Biochemist: The target is a DUF393 domain-containing protein from Flavobacteriales: MGSIQKEWLVYFSDARTVRYAKWIWWWKPKPGFRHCGALHYDTNVEKWLHVEFNHAGIETTILSPIAAENLFDKLYDFEILICPKKDDWHLMRIKELSCVSFIMRLIGFYRWWIITPYQLYCALLKAGYSSFWQKRETNAKKNS

The starting nanobody, numbered sequentially along its chain, is: EVQLVESGGGLVQAGGSLRLSCVASGITSYLLLMAWYRQPPGNERDWVATIIGSRTRYADSVKGRFTVSRDNAKNTLYLQMNSLEPEDTATYYCWDFPRNIWGQGTLVTVSS

Predicted complex (target, then binder):
């Protein structure tokens, strides 16, 4: 039973500001993978839940219809993965240090070597998580 | 409780146009992540078009001929199909991604 209520849309995007040292060019994040966050559609209240780790900590927002539309408009050009939430949780007492560690805790997917949003994105794809955009396109292929 | 009902299908000659409607009942009014699929006779469902927020995406086979739009006041998703070809013959379905629900479909037949 594939329940939408048990799935997160994990998005990858650019940072709101470029605050890392510009003169340390070997540390430049991949464009489109400078930040990540999560969205969940709550069928009980019929609204989108947006969860994000930022400078103020963990932020949880129930989006108005207009706010949800604006957010998805901004995410159109970015990658979104469909991530089922795991029921087991073993890291709840570890404080999140970044958007990446927060998302790993949120969806129950952990690898010690994942530090950047791009690393997380690649690891999730390798583990078989579906891209929101690509999943729709693969449904169109015939058997050959 | 939440249901999608497609309508507007029918028989049309090649080069003609049709407008399909998908009415969402029981939803609290905002259609953000919806899609059109089609199932040609004897084949699997193919993706046709998606609306995401105010943005739209189209399969290459229909780009430039089909247009998706919505009317949130009426909880309705539309598919305007122009320059129809016999290859467009299929049962057309709308799909609501967040709720993972499908309509029953509406048949479009394009004759030569």
């Amino acid at each position: 039973m594939g329940s939408i209520q048990k799935e997160w849309l994990v998005y990858f995007s650019d940072a709101r500001t470029v605050r890392y040292a510009k003169w340390i060019w070997w540390w430049k994040p991949k464009p489109g993978f400078r930040h990540c966050g999560a969205l969940h559609y709550d069928t009980n209240v019929e609204k989108w839940l947006h969860v994000e780790f930022n400078h103020a900590g963990i932020e949880t927002t129930i989006l108005s219809p207009i706010a949800a539309e604006n957010l998805f408009d901004k995410l159109y050009d970015f990658e979104i993965l469909i991530c089922p939430k795991k029921d087991d949780w073993h890291l709840m007492r570890i404080k999140e240090l970044s958007c990446v560690s927060f998302i790993m805790r949120l969806i129950g997917f952990y690898r010690w070597w994942i530090i950047t949003p791009y690393q997380l994105y690649c690891a999730l794809l390798k583990a078989g998580y579906s891209s929101f955009w690509q999943k729709r396109e693969t449904n169109a292929k015939k058997n050959s | 409780e939440v249901q999608l009902v497609e309508s507007g299908g029918g028989l049309v000659q090649a080069g003609g146009s049709l407008r399909l409607s998908c009415v969402a009942s029981g939803i609290t009014s905002y259609l953000l992540l919806m899609a059109w699929y089609r199932q040609p006779p004897g084949n699997e469902r193919d993706w046709v078009a998606t609306i995401i927020g105010s943005r739209t995406r189209y399969a290459d086979s229909v780009k430039g001929r089909f247009t998706v739009s919505r009317d949130n006041a009426k909880n309705t998703l539309y598919l305007q199909m122009n320059s129809l070809e016999p290859e467009d013959t299929a049962t057309y379905y709308c799909w609501d991604f967040p709720r993972n629900i499908w309509g029953q479909g509406t048949l479009v037949t394009v004759s030569s």

Structural biologist: Every structure and outcome here comes from prediction, and none from measurement.

Biochemist: The first trial makes the mutation F97->Y in the binder's CDR3. What happens?

Structural biologist: It scores above the starting design and becomes the reference, the design we build on and compare against. F97 rests against target L9, I82 and F132. Tyrosine keeps L9 and F132 and hydrogen-bonds to target E7, so its hydroxyl probably suits the polar edge of this hydrophobic patch. Binder R55 also gains a salt bridge to target D77.

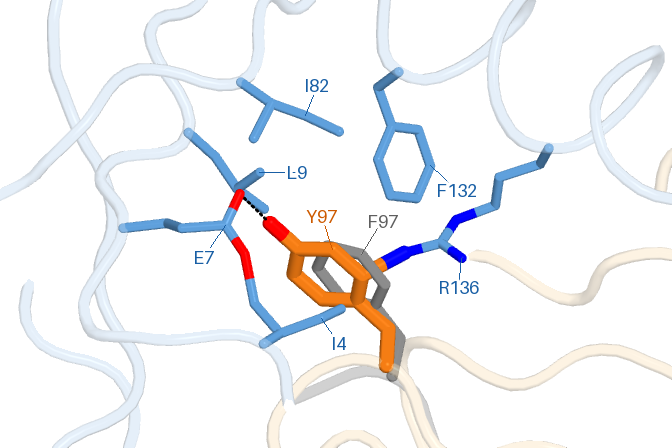
F97->Y, with the old side chain gray, the new one orange, and target residues including E7, L9 and F132 blue. Only one of the repeated predictions is pictured each time, with dashes for its possible hydrogen bonds; only those that persist from model to model count as bonds in the text.

Biochemist: What about P98->V, next door?

Structural biologist: That gives a poorer predicted binder, so proline stays. Both side chains touch target Y41 and W48, which leaves the drop largely unexplained, although binder R99 stops leaning on target Y41 and binder S54 loses target E69.

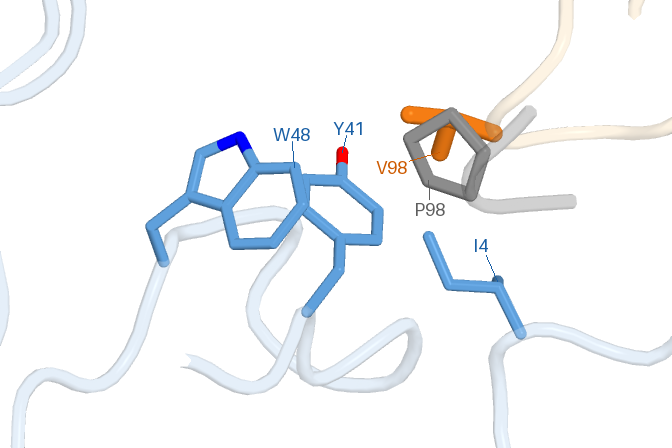
P98->V beside target I4, Y41 and W48.

Biochemist: And S54->N in CDR2?

Structural biologist: It scores below the reference. Serine hydrogen-bonds to target D73 through both backbone and side chain. The longer asparagine bonds to target E69 instead, and binder R55 loses its bridge to target D77. The small serine seems to position this loop better.

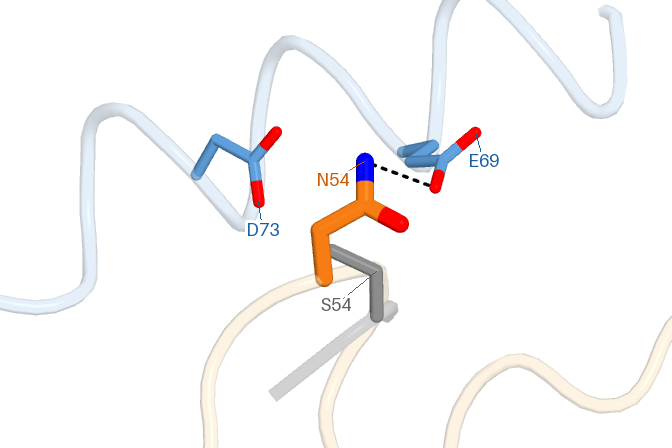
S54->N with target E69 and D73.

Biochemist: Further along CDR2, how does R57->P fare?

Structural biologist: It scores about level with the reference and isn't kept. Arginine lies against target Y76 and W133 and hydrogen-bonds to the Y76 backbone. Proline merely touches Y76, and binder T56 loses its own bond to that residue. A new hydrogen bond from binder S29 to target Y41 may compensate.

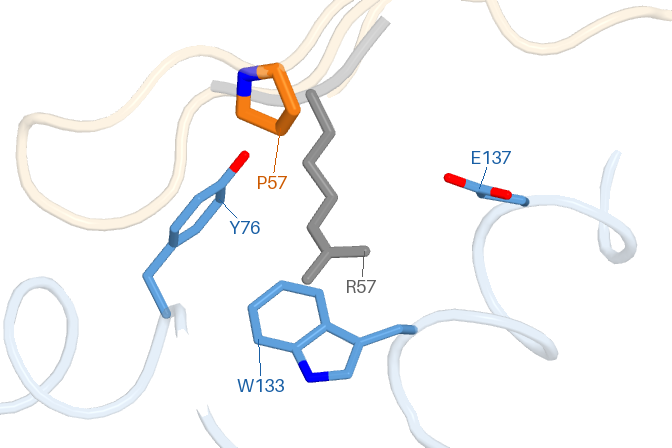
R57->P near target Y76, W133 and E137.

Biochemist: The next trial combines I52->L in CDR2 with P98->V and N100->D in CDR3.

Structural biologist: The result is a better predicted binder, and all three mutations enter the reference. I52 touches target F72 and W133, while leucine also reaches Y76, I80 and F132. Binder T50 joins in against target F132 and W133. V98 keeps proline's partners, and D100 gives up asparagine's contact with target S3. Fuller packing of the aromatic patch is a plausible cause, especially as V98 alone scores lower, but no trial isolates the leucine.

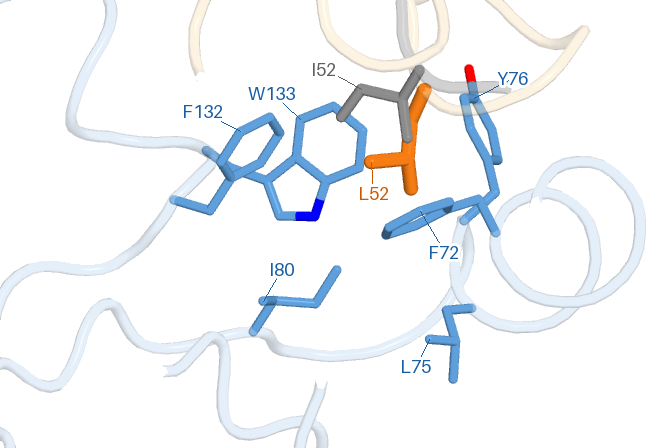
I52->L among target F72, Y76, I80, F132 and W133.

Biochemist: What about Y30->L in CDR1, with W95->H and Y97->E in CDR3?

Structural biologist: It is about as likely to bind, by the model, so the reference stands. L30 keeps target P65 but loses I66 and E69, and H95 leaves target N139 to graze M1 and G2. E97 trades tyrosine's hydrogen bond and packing for a salt bridge with target R136, which may offset those losses.

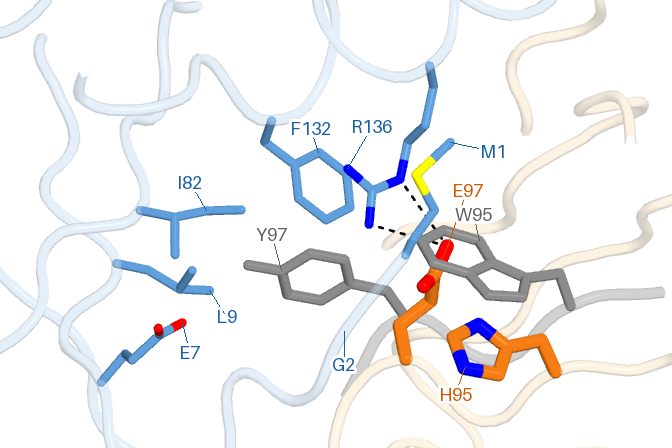
Y97->E and W95->H with target M1, G2, E7, F132 and R136.

Biochemist: And L32->I, T56->S and Y97->Q, one in each loop?

Structural biologist: Together they score below the reference. I32 still meets target A68, E69 and F72, and S56 preserves the backbone bond to target Y76. Q97 holds target F132 but loses E7, L9 and I82. That makes the missing ring, with no salt bridge in exchange, the likeliest cause, though the mutations aren't separated.

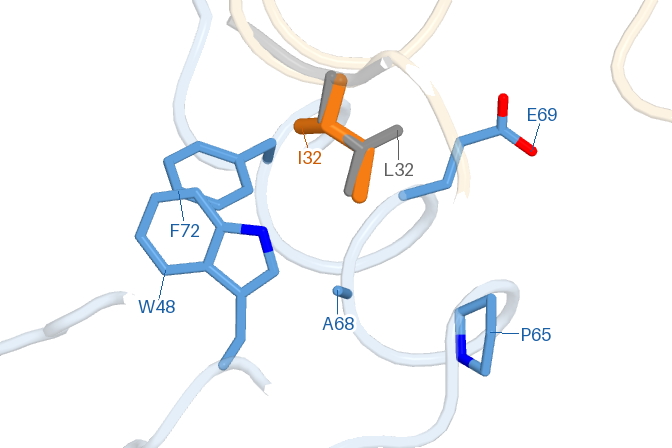
L32->I beside target A68, E69 and F72.

Biochemist: What does L52->K do in CDR2?

Structural biologist: It makes a far poorer predicted binder. Of leucine's hydrophobic partners, lysine retains only target W133, and it forms a salt bridge with target E137. The nanobody changes position, and its T50 loses target F132 and W133. An ion pair apparently cannot replace that nonpolar packing.

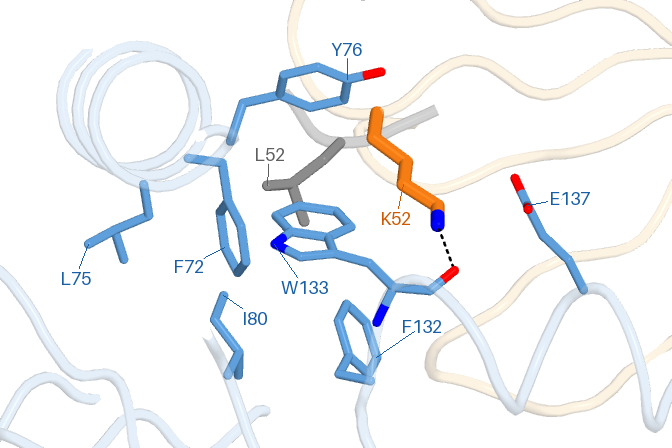
L52->K with target F72, F132, W133 and E137.

Biochemist: How about L33->I in CDR1?

Structural biologist: It scores far below the reference. Leucine touches target W48, F72 and F132, whereas isoleucine misses F132. Binder T50 again loses target F132 and W133. The two isomers are similarly hydrophobic, so I would suspect their fit against these rings.

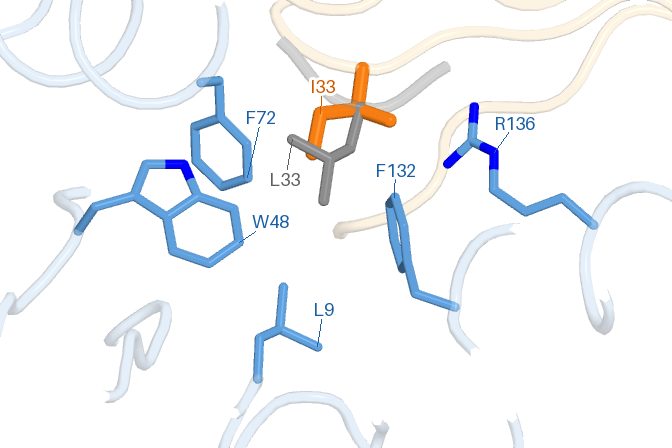
L33->I among target W48, F72 and F132.

Biochemist: Next come Y30->P, R57->A and Y97->F, across the three loops.

Structural biologist: That design is far less likely to bind, by the model. In the reference, Y30 covers target P65, I66 and E69, R57 engages target Y76 and W133, and Y97 bonds to target E7. The variant cannot be placed reliably on the target, so there are no new contacts to explain the drop or single out a mutation.

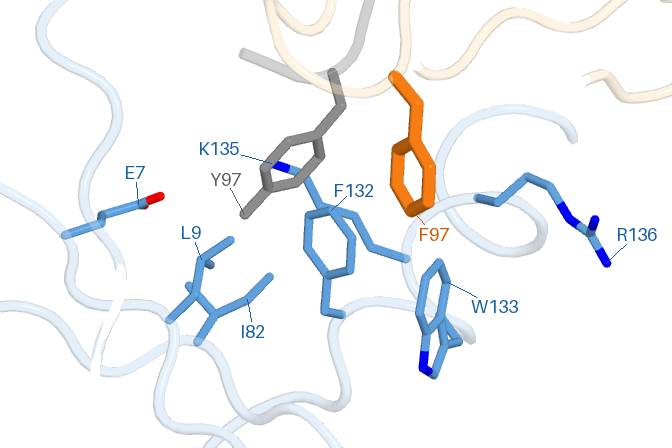
Y97->F with target E7, L9, I82 and F132.

Biochemist: What about Y30->M alone, in CDR1?

Structural biologist: It scores much the same, and tyrosine stays. Methionine keeps target P65 and E69 while losing I66, and binder D100 gains a salt bridge to target K142. An aromatic ring seems optional against this stretch of helix.

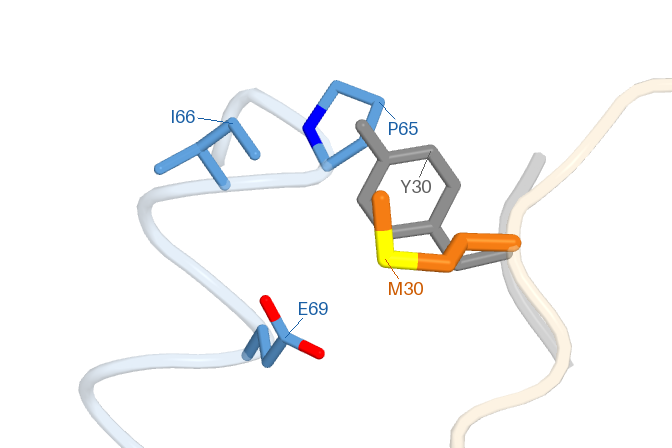
Y30->M beside target P65, I66 and E69.

Biochemist: And W95->E in CDR3?

Structural biologist: It is a comparable predicted binder and isn't carried forward. Tryptophan's contact with target N139 gives way to a salt bridge with target R136. The charges match, but the cost of stripping water from them may cancel the benefit.

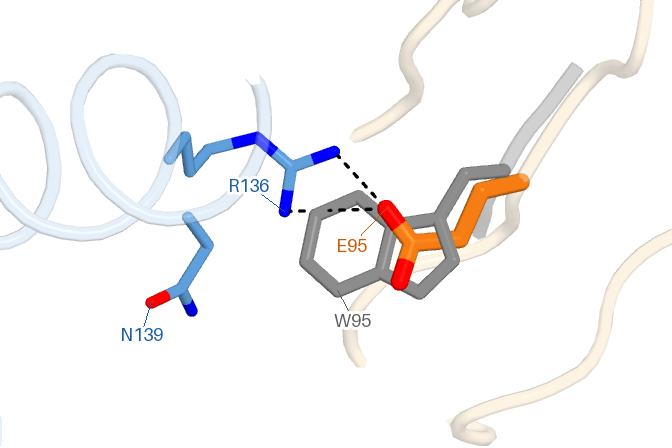
W95->E with target R136 and N139.

Biochemist: Suppose CDR2 takes G53->K, T56->L and R57->H together.

Structural biologist: The combination scores far below the reference. Glycine only brushes target E69, F72 and D73, while lysine presses against E69 and D73 and hydrogen-bonds to N70. Binder positions 56 and 57 both lose their hydrogen bonds to target Y76. The nanobody settles differently, with its L33 off target W48 and F72. Added bulk may displace the loop, though no single mutation can be blamed.

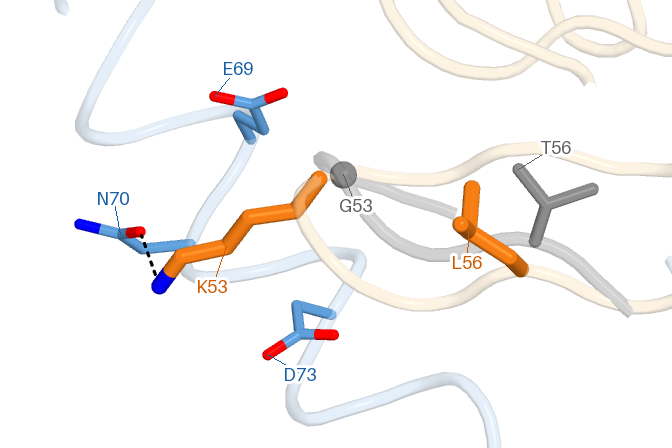
G53->K and T56->L near target E69, N70 and D73, with the old binder laid onto the new pose.

Biochemist: Back in CDR1, what does L33->V do?

Structural biologist: The design is more likely to bind, by the model, and becomes the reference. Valine keeps target W48, F72 and F132. Binder W47 and W95 pick up target E137 and R136, respectively, while contacts with target I80 and I82 lapse. Valine and isoleucine both branch at the beta carbon, so branching alone cannot explain their opposite outcomes. Perhaps the smaller valine fits where isoleucine's extra carbon disturbs the packing.

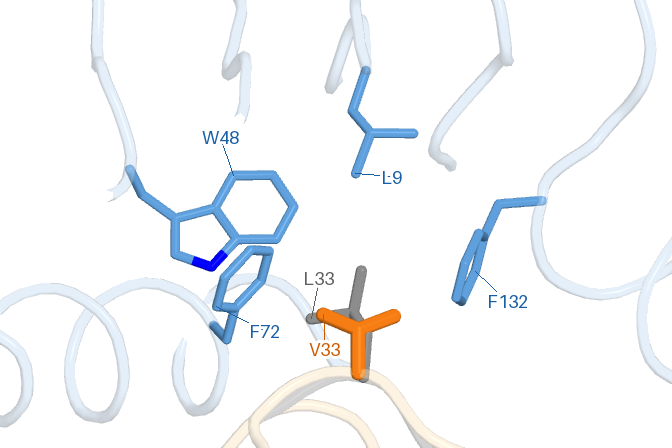
L33->V among target L9, W48, F72 and F132.

Biochemist: And L52->W in CDR2?

Structural biologist: It is a far poorer predicted binder. Tryptophan keeps target F72, F132 and W133, adds Y76 and I80, and hydrogen-bonds to the F72 backbone. Elsewhere, however, binder V33 loses target W48, binder T50 loses target F132, and binder Y97 loses its bond to target E7. The large ring seems to gain contacts at the expense of the surrounding interface.

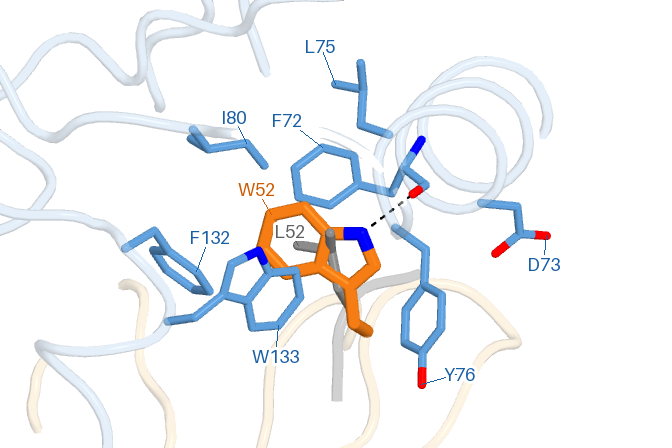
L52->W with target F72, Y76, I80, F132 and W133.

Biochemist: What about Y30->V, R57->L and W95->K, one per loop?

Structural biologist: They score far below the reference. V30 only skims target P65, where tyrosine sits snugly. L57 still touches target Y76 but loses the hydrogen bond and target W133. K95 leaves target R136, possibly through charge repulsion. The whole binder moves, taking its V33 off target W48 and F132, and each mutation's share is unclear.

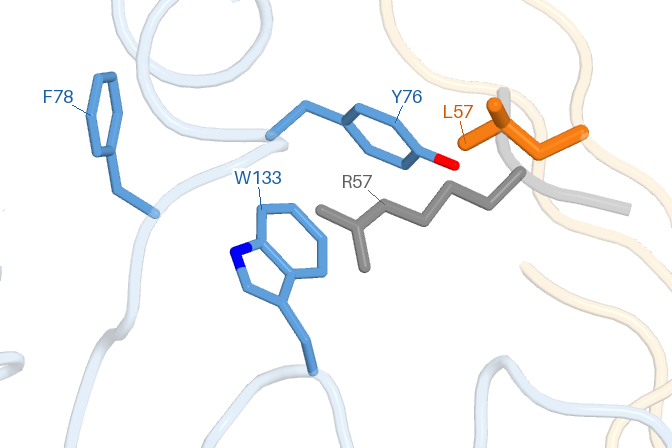
R57->L near target Y76, F78 and W133.

Biochemist: Which design comes out best overall?

Structural biologist: The one carrying L33->V, I52->L, F97->Y, P98->V and N100->D. It scores far above the start, with a confidently predicted interface: EVQLVESGGGLVQAGGSLRLSCVASGITSYLLVMAWYRQPPGNERDWVATILGSRTRYADSVKGRFTVSRDNAKNTLYLQMNSLEPEDTATYYCWDYVRDIWGQGTLVTVSS

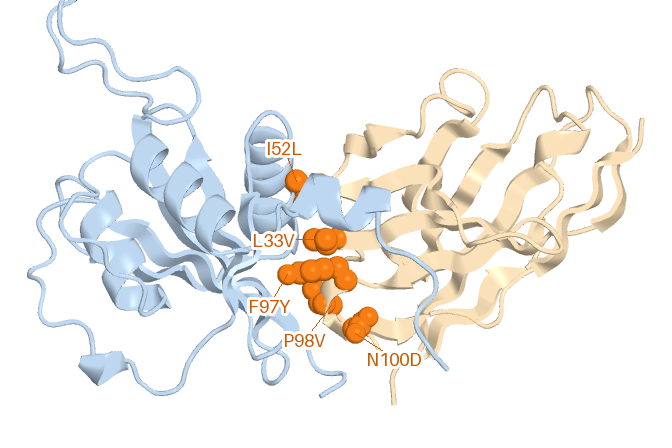
The final complex, with the target pale blue, the binder pale orange and side chains that differ from the start as orange spheres.

Biochemist: So what does this target want from a binder?

Structural biologist: The predictions favor closely fitted aliphatic side chains against target W48, F72, F132 and W133: valine at binder position 33 and leucine at 52, supported by T50. At binder position 97 they favor tyrosine, which touches target L9 and F132 while bonding to E7. Around that core, binder S54 through R57 make polar contacts with target D73, Y76 and D77, with serine preferred over asparagine at 54.

Binder positions 30, 57 and 95 each tolerate a substitution, although several combinations involving them score far lower. The predictions argue against lysine or tryptophan at 52, isoleucine at 33, and mutations that gain a local contact while pulling other binder residues off the aromatic patch.